Tuning a nanobody against an archaeal PhoU domain

The target is a PhoU domain-containing protein from a Thermoprotei archaeon, and the sequence used here may be just one domain of it. The site combines helices and loops from three stretches of its chain, mixing hydrophobic side chains with charged ones.

Target sequence: MELLKDIDVKSWAICFSALMKKSSELTQKLSERVENPVFKVILRVVSLEHSRIAELIKLIFEVEDVSEDAYYSSRCKKLLGEAIIDRIKQACAAAASIMASARSREDVDRLIAVLKEAHDLTKGMVLTLSKVADWPLSRLLTYVASILEQNALLVRDLLEKAFEVV

Starting nanobody: EVQLVESGGGLVQAGGSLGLSCSASGLTFYLYTMGWYRQAPGKQREFVARINFIRSTDYADTVKGRFTISRDNAKNTVYLQMNSLKPEDTAVYYCSSRYSEDERYWGQGTLVTVSS

Predicted complex (target, then binder):
Amino acid sequence: MELLKDIDVKSWAICFSALMKKSSELTQKLSERVENPVFKVILRVVSLEHSRIAELIKLIFEVEDVSEDAYYSSRCKKLLGEAIIDRIKQACAAAASIMASARSREDVDRLIAVLKEAHDLTKGMVLTLSKVADWPLSRLLTYVASILEQNALLVRDLLEKAFEVV
Amino acid sequence: EVQLVESGGGLVQAGGSLGLSCSASGLTFYLYTMGWYRQAPGKQREFVARINFIRSTDYADTVKGRFTISRDNAKNTVYLQMNSLKPEDTAVYYCSSRYSEDERYWGQGTLVTVSS
């Protein structure tokens, strides 16, 4: 609460949009390398939805992208939380590694956990601001958070079922 | 085009109360820090109050406890409730809006006269 009193919300929106745009790019590229058709469709859905979220944030805050790599700048790390960004990057790298070699139910369970962490951290950035923002911004950010939640639920459902038929 | 239109100014006796409003158009109101400034004849424009996108408020020391700023995002309107008015509160009151350091807008002002 005190922290958000003086937040540069325009810069926050640029940074978060850049993070989502980078996530969209990386998941699309990974989908081109992954052979498992369930993993491929998951990555393409996530790519599309993260691009949608980036565009929604730009619209809601009236900002334009500067660069998707901006999310890791020292300004953006301060605004989004360096530890949080680093954990998201680590979780995404782990997910990519698991998707490249997954053969067992244990691999899928690890993938679910790692993806849940990345989604929860990302959703948390939006929810933190939505809880302090006034209407209508609070409602618009809650909507963005709900998109992230529904994506996470879909990914979990698809992964749960992907290894039931062996 | 951004427009800020103040209303509610007038003549009031010392100790009285007056409410100002500022209607905004041409901007995405809920993102902006809204504020009130005032300028007495021959004086520099001075800060009175502001309210940001999370309803966090700041007041000039000279008005703390007497003035209250508020906003209604559904009506694109910011308000200034002025109580316990003093003759030194006499000024033209200007509505202000800001999203970033480079994006500040001003209204045309409304006159408040506080008589003894």
């Amino acid at each position: 609460m005190e922290l958000l009193k003086d937040i540069d919300v325009k810069s926050w929106a640029i940074c978060f949009s850049a993070l989502m745009k980078k996530s969209s790019e990386l998941t699309q590229k990974l989908s081109e390398r992954v052979e498992n058709p369930v993993f491929k469709v998951i990555l393409r859905v996530v790519s599309l939805e993260h691009s949608r979220i980036a565009e929604l944030i730009k619209l809601i805050f009236e900002v334009e992208d500067v660069s998707e790599d901006a999310y890791y700048s020292s300004r953006c790390k301060k605004l989004l939380g360096e530890a949080i960004i680093d954990r998201i990057k680590q979780a995404c790298a782990a997910a990519a590694s698991i998707m490249a070699s997954a053969r067992s139910r244990e691999d899928v369970d690890r993938l679910i956990a790692v993806l849940k962490e990345a989604h929860d951290l990302t959703k948390g950035m939006v929810l933190t601001l939505s809880k302090v923002a006034d209407w209508p911004l609070s409602r618009l950010l809650t909507y963005v958070a709900s998109i992230l939640e529904q994506n996470a639920l879909l990914v979990r459902d698809l992964l749960e079922k992907a290894f039931e038929v062996v | 085009e951004v427009q800020l239109v103040e209303s509610g100014g007038g003549l009031v006796q010392a100790g009285g109360s007056l409410g100002l409003s500022c209607s905004a158009s041409g901007l995405t109101f809920y993102l902006y820090t809204m504020g009130w400034y005032r300028q007495a004849p021959g004086k520099q424009r001075e800060f009175v109050a502001r309210i940001n996108f999370i309803r966090s408020t700041d007041y000039a020391d000279t008005v703390k406890g007497r003035f209250t700023i508020s906003r209604d995002n559904a009506k694109n309107t910011v308000y200034l409730q002025m109580n316990s008015l003093k003759p030194e509160d006499t000024a033209v009151y200007y509505c202000s809006s800001r999203y970033s350091e480079d994006e500040r807008y001003w209204g045309q002002g409304t006159l408040v006269t506080v008589s003894s």

The site spans roughly target residues Leu4 to Ser11, Leu59 to Glu62 and Leu129 to Leu140. Numbering runs sequentially along each chain, with no antibody scheme. Every structure and binding outcome here is computed, not measured. Each mutant is built from the baseline, the best design so far, and compared with it.

Problem: Does Leu31Asp/Ser56Ala disrupt the nanobody's predicted association with the target?

Solution: Yes, severely, and no reliable complex emerges. In the baseline, Leu31 in CDR1 rests against the target's Phe61 and Glu62, while Ser56 in CDR2 only grazes its Lys5. Aspartate would bring a negative charge beside Glu62, a plausible culprit, though the two mutations cannot be separated here.

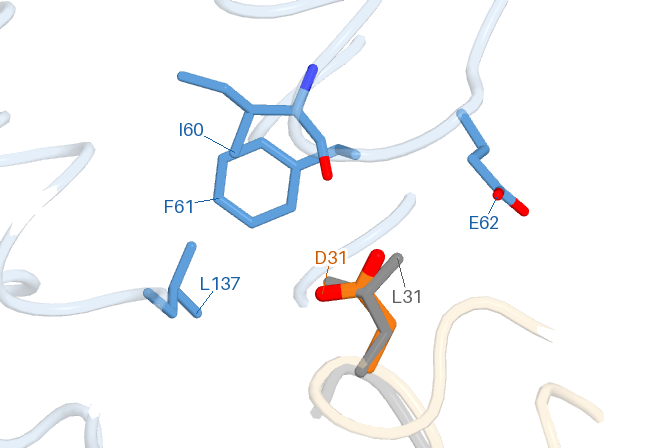
Leu31Asp laid onto the earlier design's pose near Ile60, Phe61, Glu62 and Leu137, with the old side chain gray, the new one orange and target residues blue. Dashes in these pictures mark polar contacts in a single prediction; the description keeps to bonds found in a majority of the models.

Problem: Is Tyr32Arg predicted to bind more strongly or more weakly?

Solution: More strongly, and it becomes the baseline. Neither tyrosine nor arginine at this CDR1 position holds a steady contact with the target, so the contacts do not explain the gain.

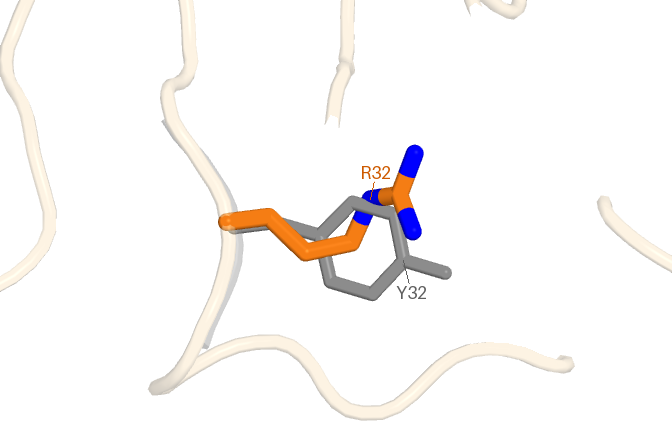
Tyr32Arg, with no target residue close enough to draw.

Problem: What is the expected outcome of Leu31Lys relative to the baseline?

Solution: Binding is likely much impaired, and the model finds no convincing placement. Lysine might seem a good partner for the target's Glu62, but the leucine it replaces also touches Phe61. With both charges now faring poorly, this spot appears to need a hydrophobic side chain.

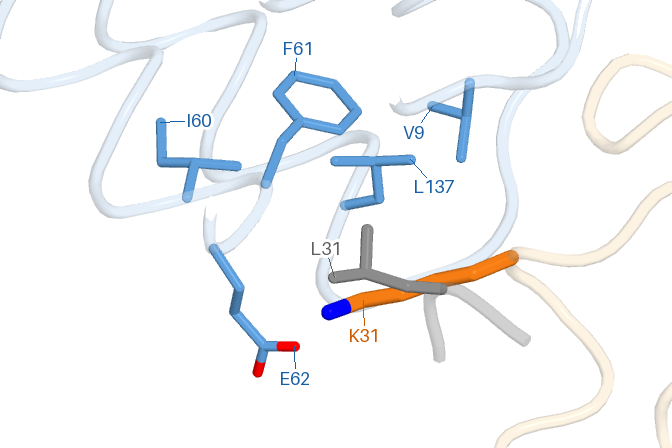
Leu31Lys near the target's Val9, Ile60, Phe61, Glu62 and Leu137.

Problem: Does Arg55His improve predicted binding?

Solution: No, it is roughly neutral, so arginine stays. Arg55 in CDR2 lies against the target's Asp134 and forms a salt bridge with it. Histidine keeps the contact and substitutes a hydrogen bond, while the nanobody's Tyr99 picks up the target's Val9. A polar partner for Asp134 seems to be enough.

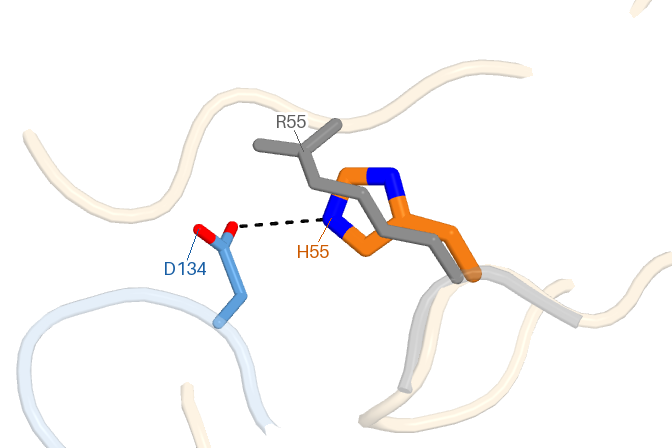
Arg55His beside the target's Asp134.

Problem: Is Tyr30Phe bad news for binding?

Solution: No, the prediction is neutral, and the baseline stands. Tyr30 in CDR1 leans on the target's Pro136 and Leu137 and hydrogen-bonds to the backbone of Ile60. Phenylalanine gives up that bond but retains both hydrophobic contacts, suggesting that the ring matters more than the hydroxyl.

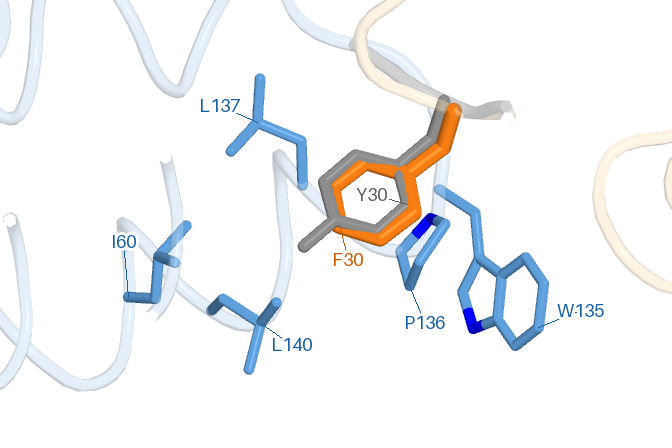
Tyr30Phe among the target's Ile60, Trp135, Pro136, Leu137 and Leu140.

Problem: Does Ile54Val/Tyr99Phe disrupt the modelled association?

Solution: Yes, badly enough that the binding position becomes uncertain. Ile54 in CDR2 normally touches the target's Val132. Tyr99 in CDR3 lies against Lys10 and Phe61 and hydrogen-bonds to the Phe61 backbone. Valine removes just one carbon and phenylalanine just the hydroxyl, yet either loss, or both, could be responsible.

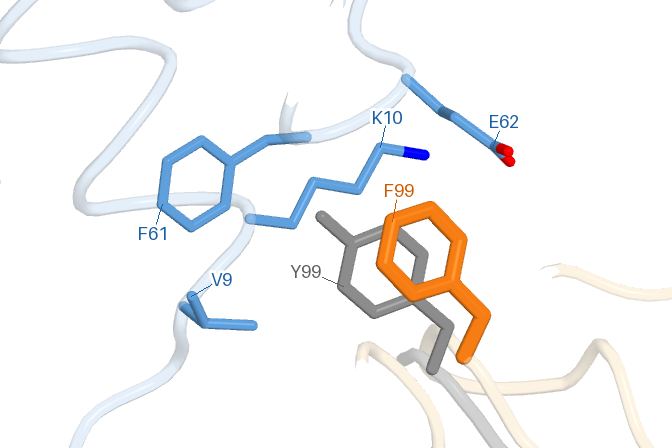
Tyr99Phe near the target's Val9, Lys10, Phe61 and Glu62.

Problem: Should we expect stronger or weaker binding from Tyr30Leu/Asn52Arg?

Solution: Much weaker, with no dependable model of the complex. Leucine takes away the ring that meets the target's Pro136 and Leu137. Arginine replaces a short CDR2 side chain at a position that hydrogen-bonds to the backbone of the target's Lys5. Both are plausible problems, and this mutant isolates neither.

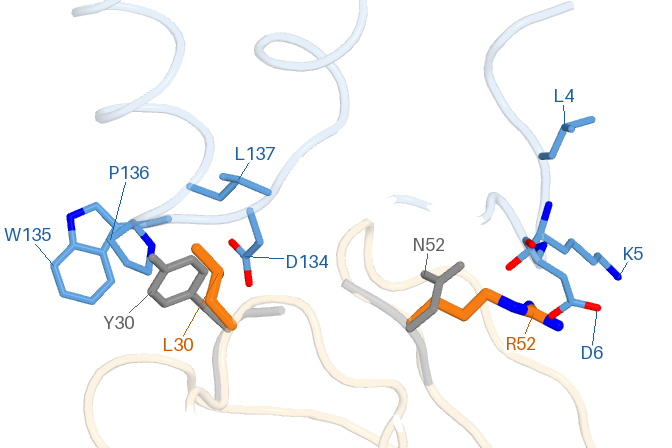
Tyr30Leu/Asn52Arg laid onto the earlier design's pose, near target residues Leu4 to Asp6 and Asp134 to Leu137.

Problem: How is Ser56Phe expected to compare with the baseline?

Solution: Binding is likely impaired. Serine touches the target's Lys5 in this baseline, and phenylalanine does the same without gaining another partner. A large hydrophobic ring may be a poor match beside lysine's charge, but the contacts give no clear cause.

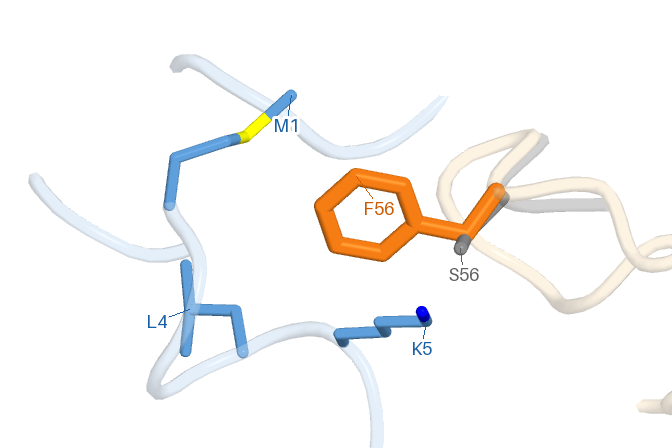
Ser56Phe near the target's Met1, Leu4 and Lys5.

Problem: Does Tyr30Val improve computed binding?

Solution: No, it makes it far worse, leaving no trustworthy bound arrangement. Phenylalanine has already shown that the hydrogen bond to the target's Ile60 is dispensable. The likelier problem is that short, branched valine cannot cover Pro136 and Leu137 as a flat ring does.

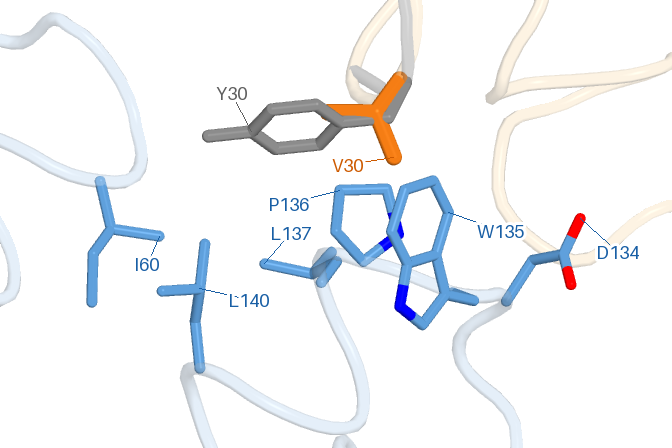
Tyr30Val laid onto the earlier design's pose, near the target's Ile60, Asp134 to Leu137 and Leu140.

Problem: Does Tyr30Ser/Leu31Phe spell trouble for binding?

Solution: Yes, predicted binding suffers greatly, and the nanobody finds no settled placement. Serine removes the ring facing the target's Pro136 and Leu137, while phenylalanine adds bulk where leucine meets Phe61 and Glu62. The result fits the need for a ring at position 30, but it cannot tell us how Leu31Phe would fare alone.

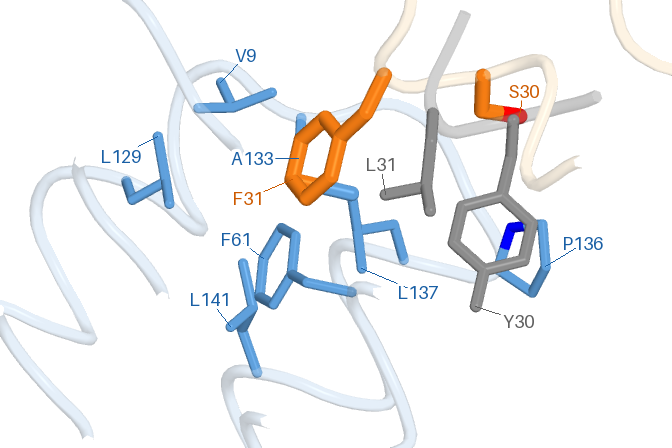
Tyr30Ser/Leu31Phe near target residues including Val9, Phe61, Pro136 and Leu137.

Problem: Is Phe53Arg/Tyr99Met predicted to disrupt association?

Solution: Yes, heavily, and no credible complex remains. Phe53 in CDR2 nestles among the target's Ile7, Val9, Leu129 and Leu137, an unwelcoming place for arginine's charge. Methionine also lacks the ring and hydroxyl that Tyr99 presents to Lys10 and Phe61, so the blame may be shared.

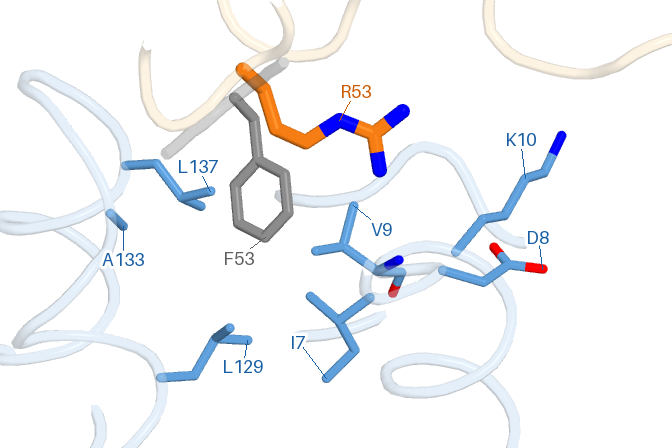
Phe53Arg among target residues including Ile7, Val9, Leu129, Ala133 and Leu137.

Problem: Stronger or weaker: which describes the modelled binding of Ile54Leu?

Solution: Weaker. Leucine keeps isoleucine's contact with the target's Val132 and even adds Ala133. The two side chains are the same size but branch differently, so shape may be the issue. Touching more of the target does not guarantee a better prediction.

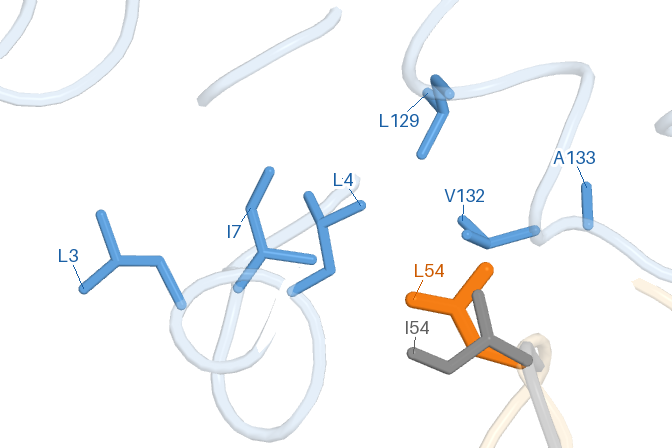
Ile54Leu near target residues including Leu4, Ile7, Val132 and Ala133.

Problem: What is the expected effect of Glu103Pro?

Solution: Binding is likely improved, and this mutant becomes the baseline. Glu103 in CDR3 forms a salt bridge with the target's Lys10 in the starting design, but has no lasting contact in the Arg32 baseline. Proline has none either. Its neighbors, however, gain some: Ser100 hydrogen-bonds to the target's Asp8 and touches Lys10, and Asp102 forms a salt bridge with Lys10. Proline restricts the backbone, so it may hold the loop in a more useful shape.

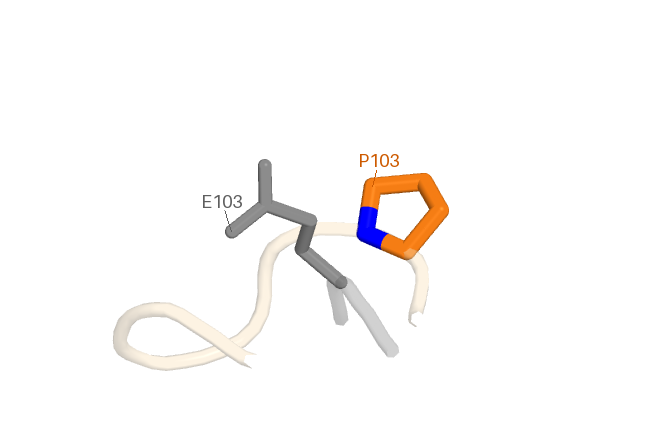
Glu103Pro, with no target residue near enough to show.

Problem: Does Thr28Arg/Ile54Ala improve predicted binding?

Solution: Yes, by a large margin, and both mutations enter the baseline. Thr28 in CDR1 touches the target's Glu62 and hydrogen-bonds to it. The longer, positive arginine makes a salt bridge there and also hydrogen-bonds to the Leu59 backbone. Meanwhile, position 54 trades the target's Val132 for Lys5, and neighboring Phe53 gains contacts with Lys5, Val132 and Ala133. Alanine may give that ring room to settle, but neither mutation is tested alone, so the credit belongs to the pair.

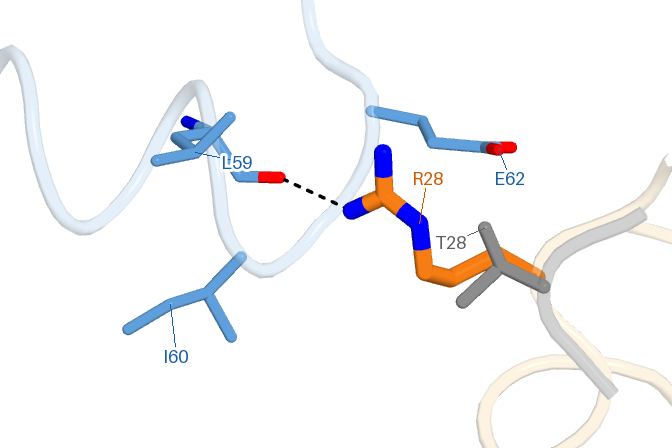
Thr28Arg beside the target's Leu59, Ile60 and Glu62.

Problem: Is Ala54Pro bad news for the interface?

Solution: Yes, predicted binding falls sharply. Proline touches the target's Val132 instead of Lys5. The nanobody's Asn52 loses its hydrogen bond to the Lys5 backbone, and Phe53 loses both Lys5 and Val132. A new salt bridge from Arg32 to the target's Glu62 does not make up the difference. Here proline's rigidity probably bends CDR2 away from its preferred fit.

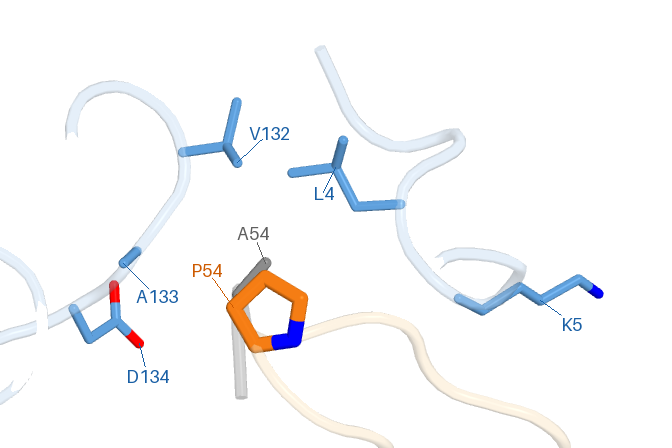
Ala54Pro near the target's Leu4, Lys5 and Val132 to Asp134.

Problem: Does Tyr99Ile disrupt the computed association?

Solution: Yes, it weakens it. Isoleucine retains the target's Lys10 and adds Val9, but loses both the packing and the backbone hydrogen bond with Phe61. Elsewhere, the nanobody's Leu31 swaps Glu62 for Leu137, Phe53 loses Lys5, and Ser56 loses a hydrogen bond to Asp6. Tyrosine's reach to Phe61 may help seat the whole interface, which would also fit the paired mutants carrying phenylalanine or methionine here.

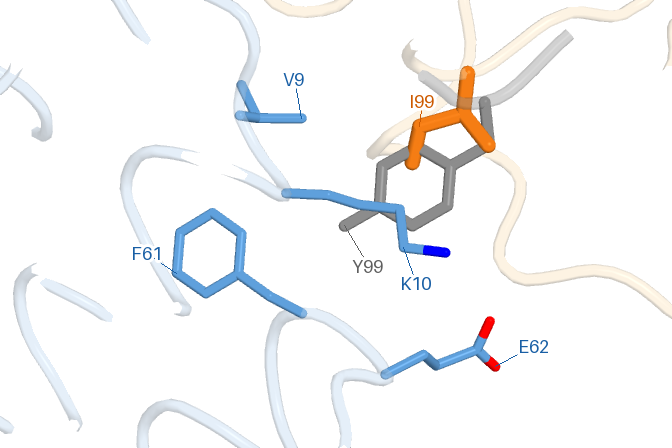
Tyr99Ile near the target's Val9, Lys10, Phe61 and Glu62.

The best design overall is Thr28Arg/Tyr32Arg/Ile54Ala/Glu103Pro. It is predicted to bind far better than the starting nanobody, and its interface is modelled with confidence.

Final nanobody: EVQLVESGGGLVQAGGSLGLSCSASGLRFYLRTMGWYRQAPGKQREFVARINFARSTDYADTVKGRFTISRDNAKNTVYLQMNSLKPEDTAVYYCSSRYSEDPRYWGQGTLVTVSS

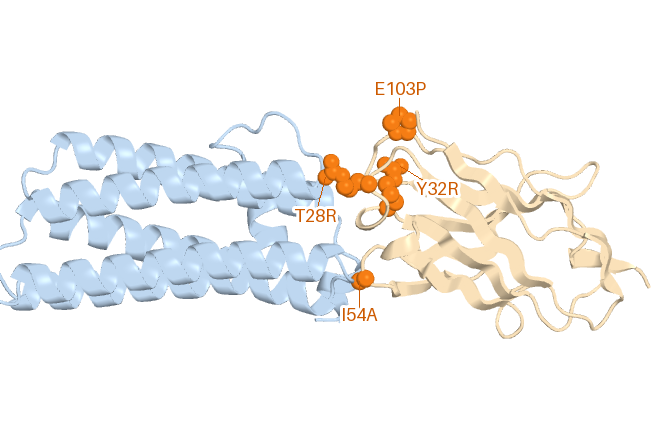
The whole final complex, with the target pale blue, the nanobody pale orange and side chains that differ from the start as orange spheres.

For this target, the predictions favor a hydrophobic center built on four nanobody positions. Position 30 wants an aromatic ring, tyrosine or phenylalanine, against the target's Pro136 and Leu137. Leu31 and Tyr99 both meet Phe61, with the tyrosine also bonding to its backbone. Phe53 fills the patch around Ile7, Val9, Leu129, Val132 and Ala133.

Around that center, they favor polar partners: Arg28 for the target's Glu62, arginine or histidine at 55 for Asp134, Asn52 for the Lys5 backbone, Ser56 for Asp6, and Ser100 and Asp102 for Asp8 and Lys10. The framework's Asn73 and Ala74 meet Trp135, though neither is varied. Alanine at 54 is favored in combination with Arg28, and Arg32 and Pro103 help without steady contacts of their own.

The predictions argue against a charge at 31, losing the ring at 30, leucine or proline at 54, phenylalanine at 56 and isoleucine at 99. Arginine at 52 or 53 is also suspect, though each appears only alongside another mutation.